User: The target is a DUF6933 domain-containing protein from Echinicola jeungdonensis: MKKIIIKGYFMANIYCTKKLEKLIGKKNMAANPSENLLGNWNANIFTFKQRKCLILVNEETYYSVLFLDVLKADILNFHHLFYERLIEQLTYDHIHFPHEYSPKILNDLQPIFLPTNNNRRILGVMNQFISDTVFHIDYFFEGKLADVDVSFINNKLTTDLVKALMVKGEGDTWTNGQPITAMKTKISECCHP

The starting design is a 63-residue minibinder: MSEKLREYIEALRRYAREGNLDGAIIALFDIINELKKAKDLSKAEKKAILFEADRIVEDVKRQ

Predicted complex (target, then binder):
């Protein structure tokens, strides 16, 4: 029997922290996760110099996507911002889809917000990444949010070593611990189910 | 400068001489975490350490 790639809507399931739940509101959240392509994400909101920022971290790869200086309205209508930043960061990190897939598939991902799943491991990594982000903005860009190259800072997070990644694998395979490498692998696997 | 920070800087330089990118990245992030805590260093001193450490890791990436 031939394996075929099934075309259809996939969701980006985004589990919120309690802080982000408060901002989004229960009425704007899904009750249950849906079928996804790139795995589930966790998201948190943080503030830098009175501006809202958002970080998403992938539960399987620990790949992060930073969103600096966002409005609540942008978060509540998140599809465009999610697509643009994700493709921008993947491109910056030189993560390419296999030939039979196009980066346009990211435009078909529909982000949905879900109540927290209390994944303490990813929450800890996310808090570390937020701390690192604030440090990098302050030291590489003199704390001037308008001057920040978000992809540069985000790459510092995606090239960091995450200990949890050193154990994850199918058939006893192992990652080298960087989110960027794990995300390359995940995208390749999603394209060849 | 704290003893931990000196140790991490030395580790970074050792990993860089060995061409060990993974070790260099670990040392860089250990340095960053120590710089966040340091109360005996000015912002200028922290910036100098950060930029040198970042340059070392970038050099290892290019090997």
């Amino acid at each position: 029997m031939k394996k075929i790639i099934i075309k259809g809507y996939f969701m980006a399931n985004i589990y919120c922290t309690k802080k982000l739940e408060k901002l989004i509101g229960k009425k704007n959240m899904a009750a249950n996760p849906s079928e996804n392509l790139l795995g589930n994400w966790n998201a948190n909101i943080f503030t830098f110099k009175q501006r809202k920022c958002l970080i998403l971290v992938n539960e399987e790869t620990y790949y992060s996507v930073l969103f600096l200086d966002v409005l609540k309205a942008d978060i509540l209508n998140f599809h465009h911002l999610f697509y643009e930043r994700l493709i921008e960061q993947l491109t910056y990190d030189h993560i390419h889809f296999p030939h039979e897939y196009s980066p346009k598939i990211l435009n078909d991902l529909q982000p949905i917000f879900l109540p927290t799943n209390n994944n303490r491991r990813i929450l800890g990594v996310m808090n570390q990444f937020i701390s690192d982000t604030v440090f990098h903005i302050d030291y590489f860009f003199e704390g001037k949010l308008a001057d920040v190259d978000v992809s540069f800072i985000n790459n510092k997070l995606t090239t960091d070593l995450v200990k949890a990644l050193m154990v994850k694998g199918e058939g006893d395979t192992w990652t080298n611990g960087q989110p960027i490498t794990a995300m390359k692998t995940k995208i390749s696997e999603c394209c060849h189910p | 400068m704290s003893e931990k920070l000196r140790e991490y800087i030395e580790a970074l330089r050792r990993y860089a001489r060995e061409g060990n990118l993974d070790g260099a990245i670990i040392a860089l992030f250990d340095i960053i975490n120590e710089l966040k805590k340091a109360k005996d260093l000015s912002k200028a001193e922290k910036k100098a350490i950060l930029f040198e450490a970042d340059r070392i890791v970038e050099d290892v990436k290019r090997q």

How does it sit?

Expert: Every structure and binding effect here is a model prediction, not an experimental finding. The binder's second and third helices face the target, whose contact residues are all numbered above 100. I32, L35, L50 and F51 gather around an aromatic patch formed by the target's F135, Y139 and F140, while I26 and F29 meet its loop residues L161 and D160. Binder K36, K47 and D54 form salt bridges with target D132, E142 and K156, respectively.

User: Would F29Y be expected to tighten or loosen the grip on the target?

Expert: Tighten it greatly, by prediction. In helix 2, phenylalanine rests against target D160. Tyrosine keeps that contact, reaches D132 and hydrogen-bonds to the backbone of K156, so its hydroxyl plausibly suits these polar surroundings. This mutant becomes the running best.

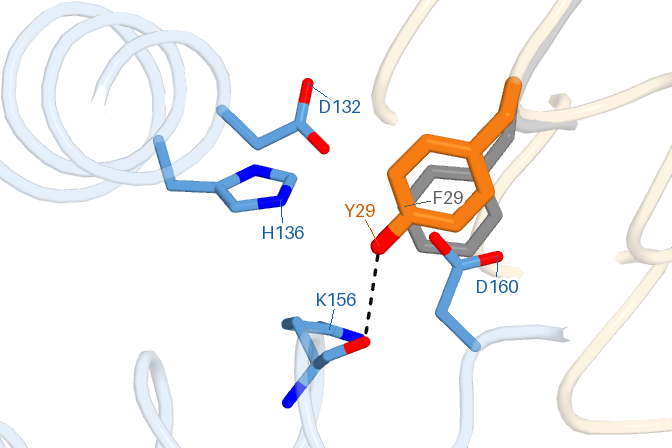
F29Y near target D132, H136, K156 and D160, with the old side chain gray, the new one orange and target residues blue. Here and below, any dashes link polar atoms that lie close in one sampled model; the text follows the consensus of the predictions, so the two can differ.

User: Does D54F push the predicted affinity up or down?

Expert: Down, sharply. The helix 3 aspartate lies against target F140 and pairs with K156. Phenylalanine touches both, plus H136, but cannot form the salt bridge, and the added surface apparently doesn't compensate. D54 stays.

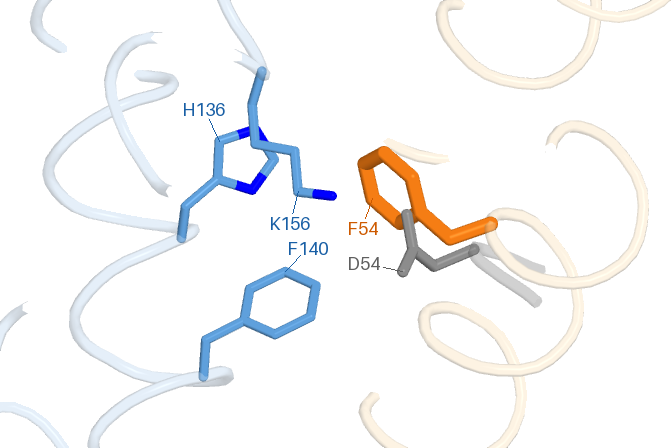
D54F with target H136, F140 and K156.

User: Is L50V predicted to improve on the running best?

Expert: No, it is roughly equal. From helix 3, leucine spans target F135, Y139 and F140. The smaller valine loses Y139 but keeps both phenylalanines, which may be enough. With nothing gained, L50 remains.

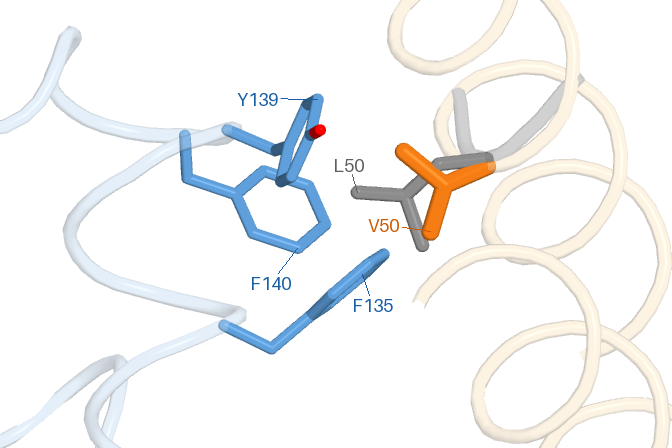
L50V beside target F135, Y139 and F140.

User: If D54E were the only difference from the running best, would modelled binding remain the same?

Expert: No, it would fall substantially. Glutamate keeps the F140 contact and the K156 salt bridge, but the binder's E58 loses its own bridge to K156. Charge alone seems insufficient, and aspartate's shorter reach may fit better. The edit is dropped.

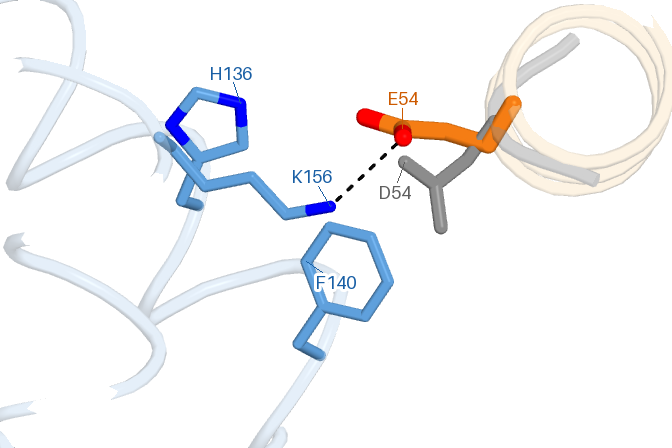
D54E with target H136, F140 and K156.

User: If we swap in K36R and L50I together, does the binder hold on any differently?

Expert: Yes, its predicted hold is much weaker. In helix 2, arginine preserves lysine's links to target S131, D132 and F135 and adds a hydrogen bond to the S131 backbone. Isoleucine meets the same three rings as leucine. Binder K43 loses a hydrogen bond to the D138 backbone, but that also happens with the harmless L50V. The contacts don't explain the drop, and neither edit can be singled out. Both are discarded.

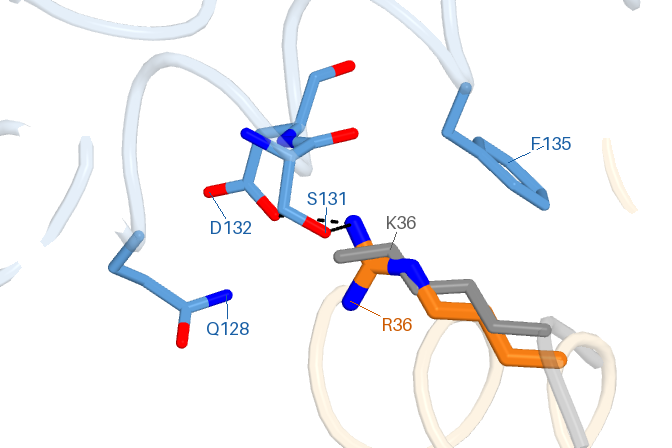
K36R among target Q128, S131, D132 and F135.

User: Give a predicted verdict on K47R: tighter, looser or the same?

Expert: About the same. Arginine in this helix 3 position retains lysine's salt bridge to target E142 and adds contact with Y139, including a backbone hydrogen bond. Those extras bring no evident benefit, so K47 stays.

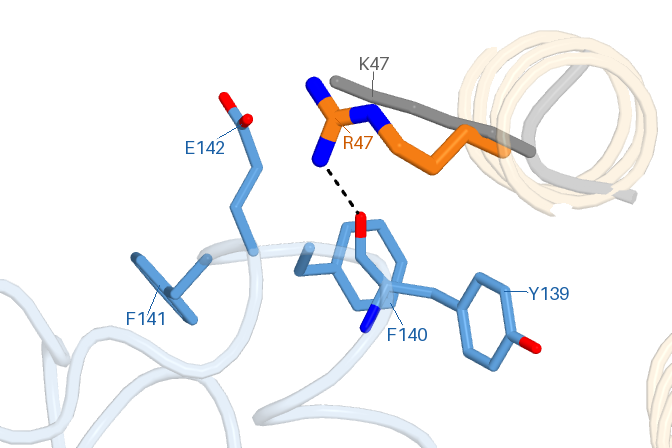
K47R near target Y139, F140, F141 and E142.

User: Would I25L tighten or loosen the modelled grip?

Expert: Loosen it. In the running best, this helix 2 isoleucine lies against target D160 and L161. Leucine trades D160 for Q178, while binder Y29 loses its D132 contact and its hydrogen bond to K156. Moving the side chain's branch point may unsettle the neighbouring fit. I25 is kept.

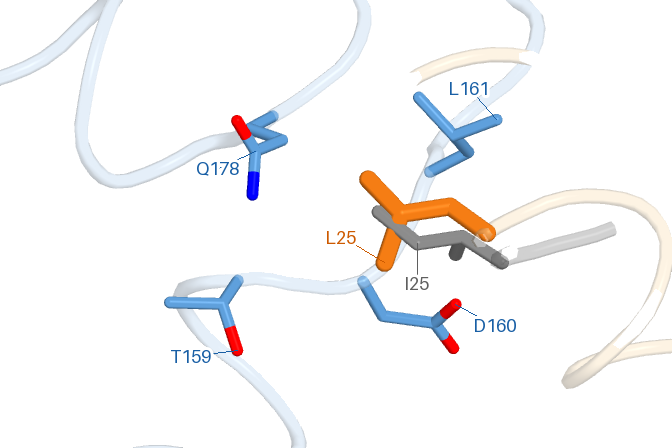
I25L beside target T159, D160, L161 and Q178.

User: Do Y29W and F51Y together move the computed affinity up or down?

Expert: Far down. Tryptophan touches target D132, H136, K156 and D160, and its hydrogen bond goes to D160 instead of the K156 backbone. In helix 3, the new tyrosine stays against F140 but exchanges phenylalanine's packing with Y139 for a backbone hydrogen bond. Binder D22 and I25 also lose contacts with the target loop. Extra bulk may be the trouble, but either edit could be responsible, and neither is retained.

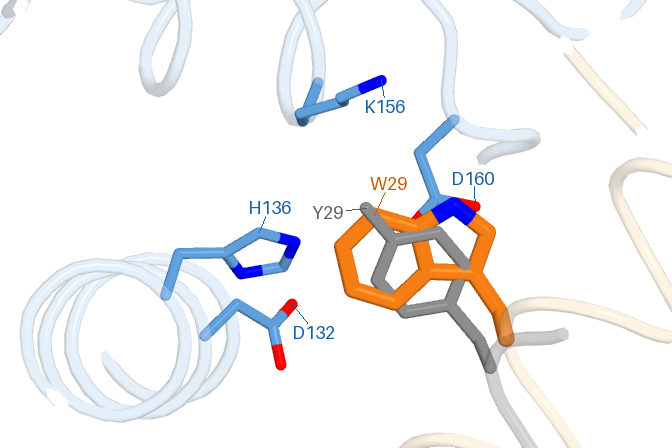
Y29W with target D132, H136, K156 and D160.

User: Is L35A predicted to beat the running best?

Expert: No, it is a large step backward. The helix 2 leucine leans on target F135. With alanine, no reliable bound arrangement emerges, so new contacts can't be described. Leucine probably supplies necessary hydrophobic bulk, for the interface or the binder's own fold, and it stays.

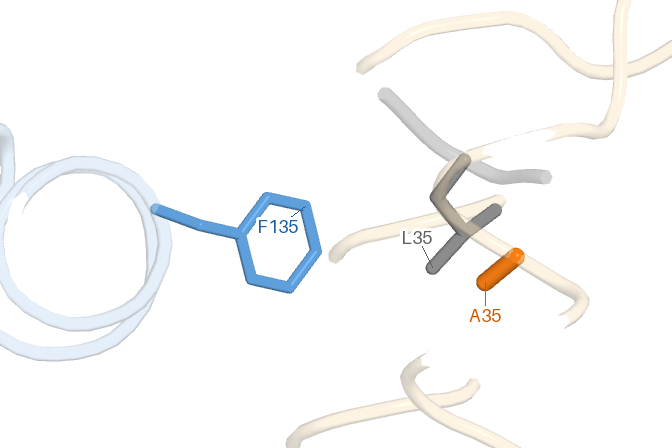
L35A and target F135.

User: With K61R as the only change, would predicted binding stay the same?

Expert: No, it would increase. Near the end of helix 3, lysine only grazes target T159, whereas arginine settles against it. Its longer reach and broad guanidinium group likely suit this polar edge, even though binder E58 loses its bridge to K156. This mutant is the new running best, carrying F29Y and K61R.

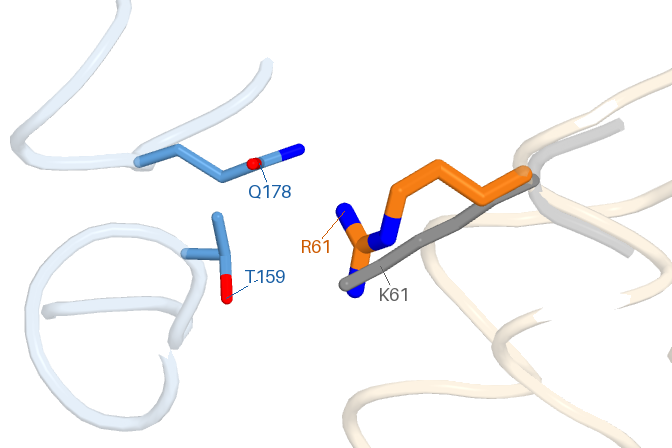
K61R near target T159 and Q178.

User: Does swapping in K43L alter the binder's hold?

Expert: Yes, it is predicted to weaken severely. Lysine and leucine both lie against target Y139 from helix 3, so the contacts don't account for it. Losing a positive charge near the acidic D138 and E142 is one possibility. K43 remains.

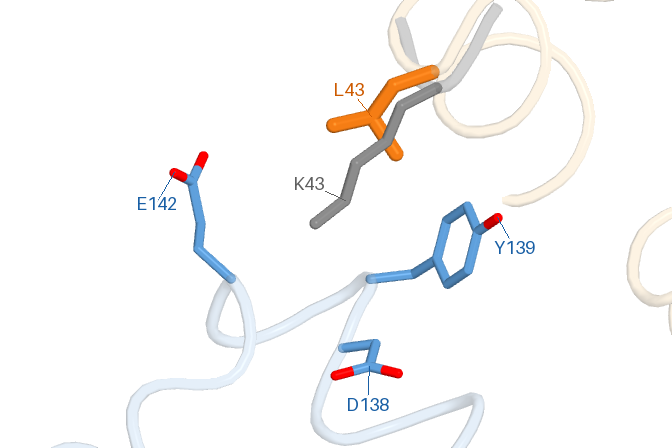
K43L with target D138, Y139 and E142.

User: What is the computed verdict on I32L?

Expert: Looser. The helix 2 isoleucine sits against target F135, and leucine touches both F135 and H136. No contact is lost, so the cause is unclear, though isoleucine's shape may fit better. The edit is set aside.

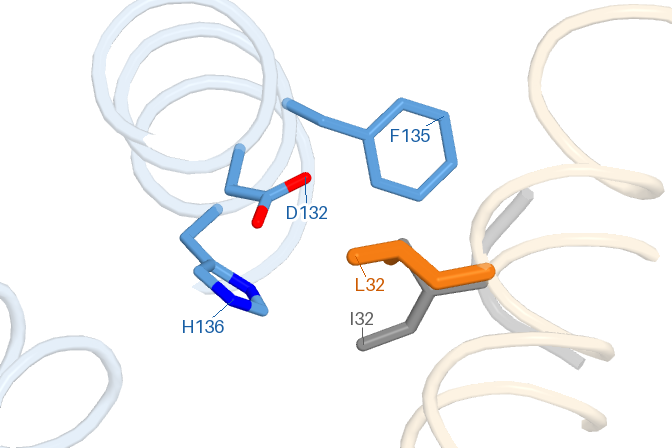
I32L beside target D132, F135 and H136.

User: Should we expect K47I to tighten or loosen the grip?

Expert: Loosen it considerably, in the prediction. Isoleucine gives up the salt bridge to target E142 for contact with Y139, and binder F51 loses touch with that ring. Since arginine is tolerated here, a long, positive side chain appears to be what matters. K47 stays.

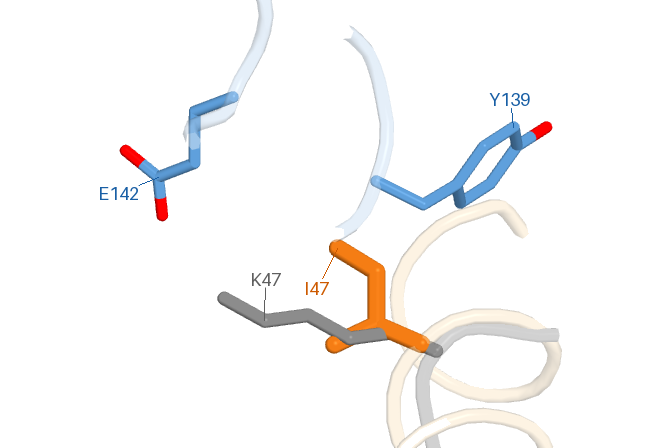
K47I with target Y139 and E142.

User: Does the reversal Y29F send predicted affinity up or down?

Expert: Down, steeply. In the current model tyrosine shows only its contact with target D160, which phenylalanine shares, but binder R61 comes away from T159. The local contacts explain little, yet tyrosine again beats phenylalanine, suggesting that the hydroxyl matters. Y29 remains in the running best.

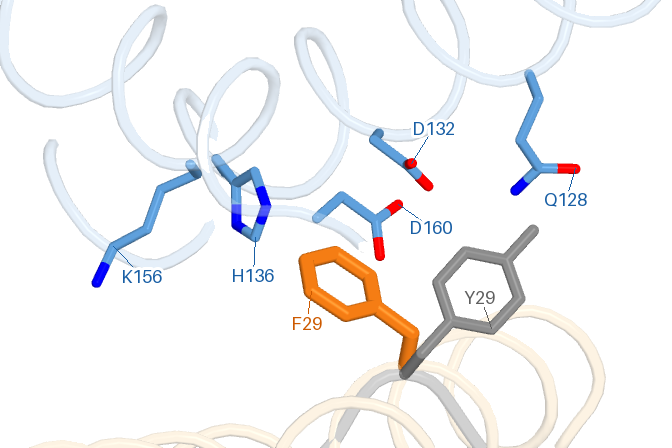
Y29F among target Q128, D132, H136, K156 and D160.

User: Is the mutant combining D22N and Y29S a predicted improvement?

Expert: Yes, an improvement. In helix 2, D22 only brushes target L161, N176 and Q178. Asparagine nestles against L161 and hydrogen-bonds to the backbone at W174 and N176. Unlike aspartate, its amide can donate hydrogen bonds, which may suit that stretch. Serine retains a hydroxyl at 29 but scarcely reaches D160, so a ring there is dispensable in this combination. Neither edit can be credited alone, and both enter the running best.

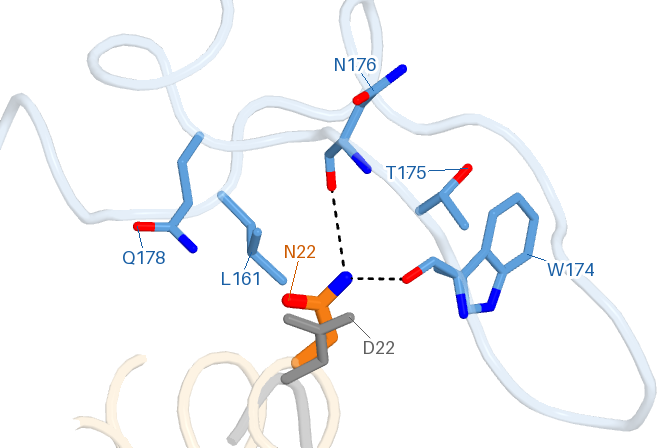
D22N near target L161, W174, T175, N176 and Q178.

User: If L50Y were the sole difference, would computed binding be unchanged?

Expert: No, it would decrease. Tyrosine keeps leucine's three aromatic partners and adds a hydrogen bond to target H136, but binder D54 loses F140 and R61 loses T159. As valine is tolerated, the larger ring may be crowding helix 3 out of place. L50 is retained.

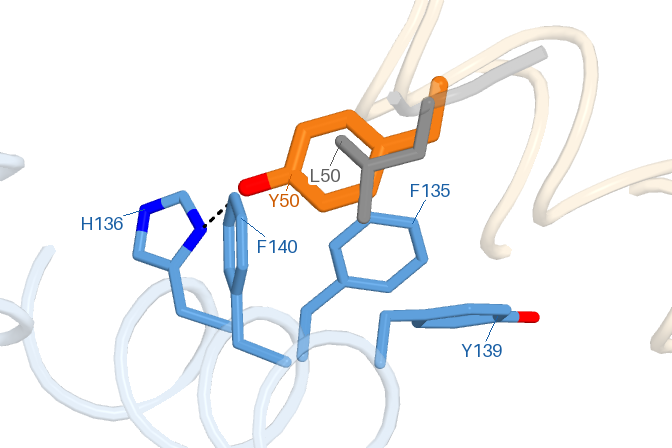
L50Y with target F135, H136, Y139 and F140.

User: Which design is best overall?

Expert: The one carrying D22N, Y29S and K61R, which is predicted to bind far better than the start. In its confidently modelled interface, R61 hydrogen-bonds to target T159 and Q178.

Its sequence is: MSEKLREYIEALRRYAREGNLNGAIIALSDIINELKKAKDLSKAEKKAILFEADRIVEDVRRQ

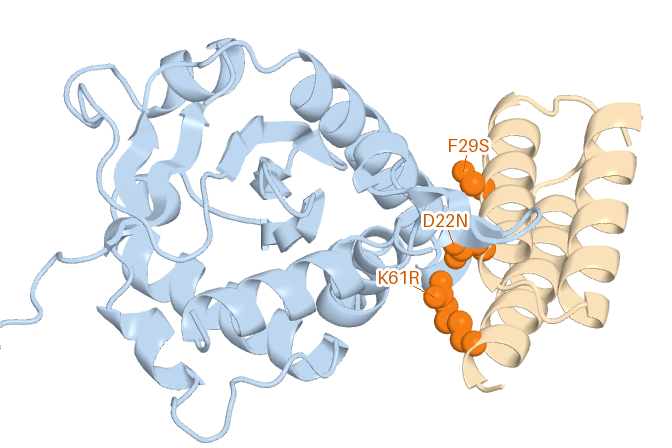
The final complex, with the target pale blue, the binder pale orange and side chains that differ from the start as orange spheres.

User: What does this target want from a binder?

Expert: The predictions favor a hydrophobic centre against target F135, Y139 and F140, supplied by binder I32, L35, F51 and leucine or valine at 50, with I25 and I26 covering target L161. Around it they favor complementary charges: K36 for D132, K43 near the acidic edge, lysine or arginine at 47 for E142, and aspartate at 54 for K156. At the target's loops, they favor arginine at binder position 61 and either tyrosine at 29 or N22 paired with S29.

They disfavor alanine at 35, tyrosine at 50, phenylalanine at 29, glutamate at 54, leucine at 25 or 32, and hydrophobic replacements at 43, 47 or 54. K36R with L50I and Y29W with F51Y are disfavored as pairs. Extra contacts alone are a poor guide, since the predictions seem to reward matching shape and charge while leaving neighbouring contacts intact.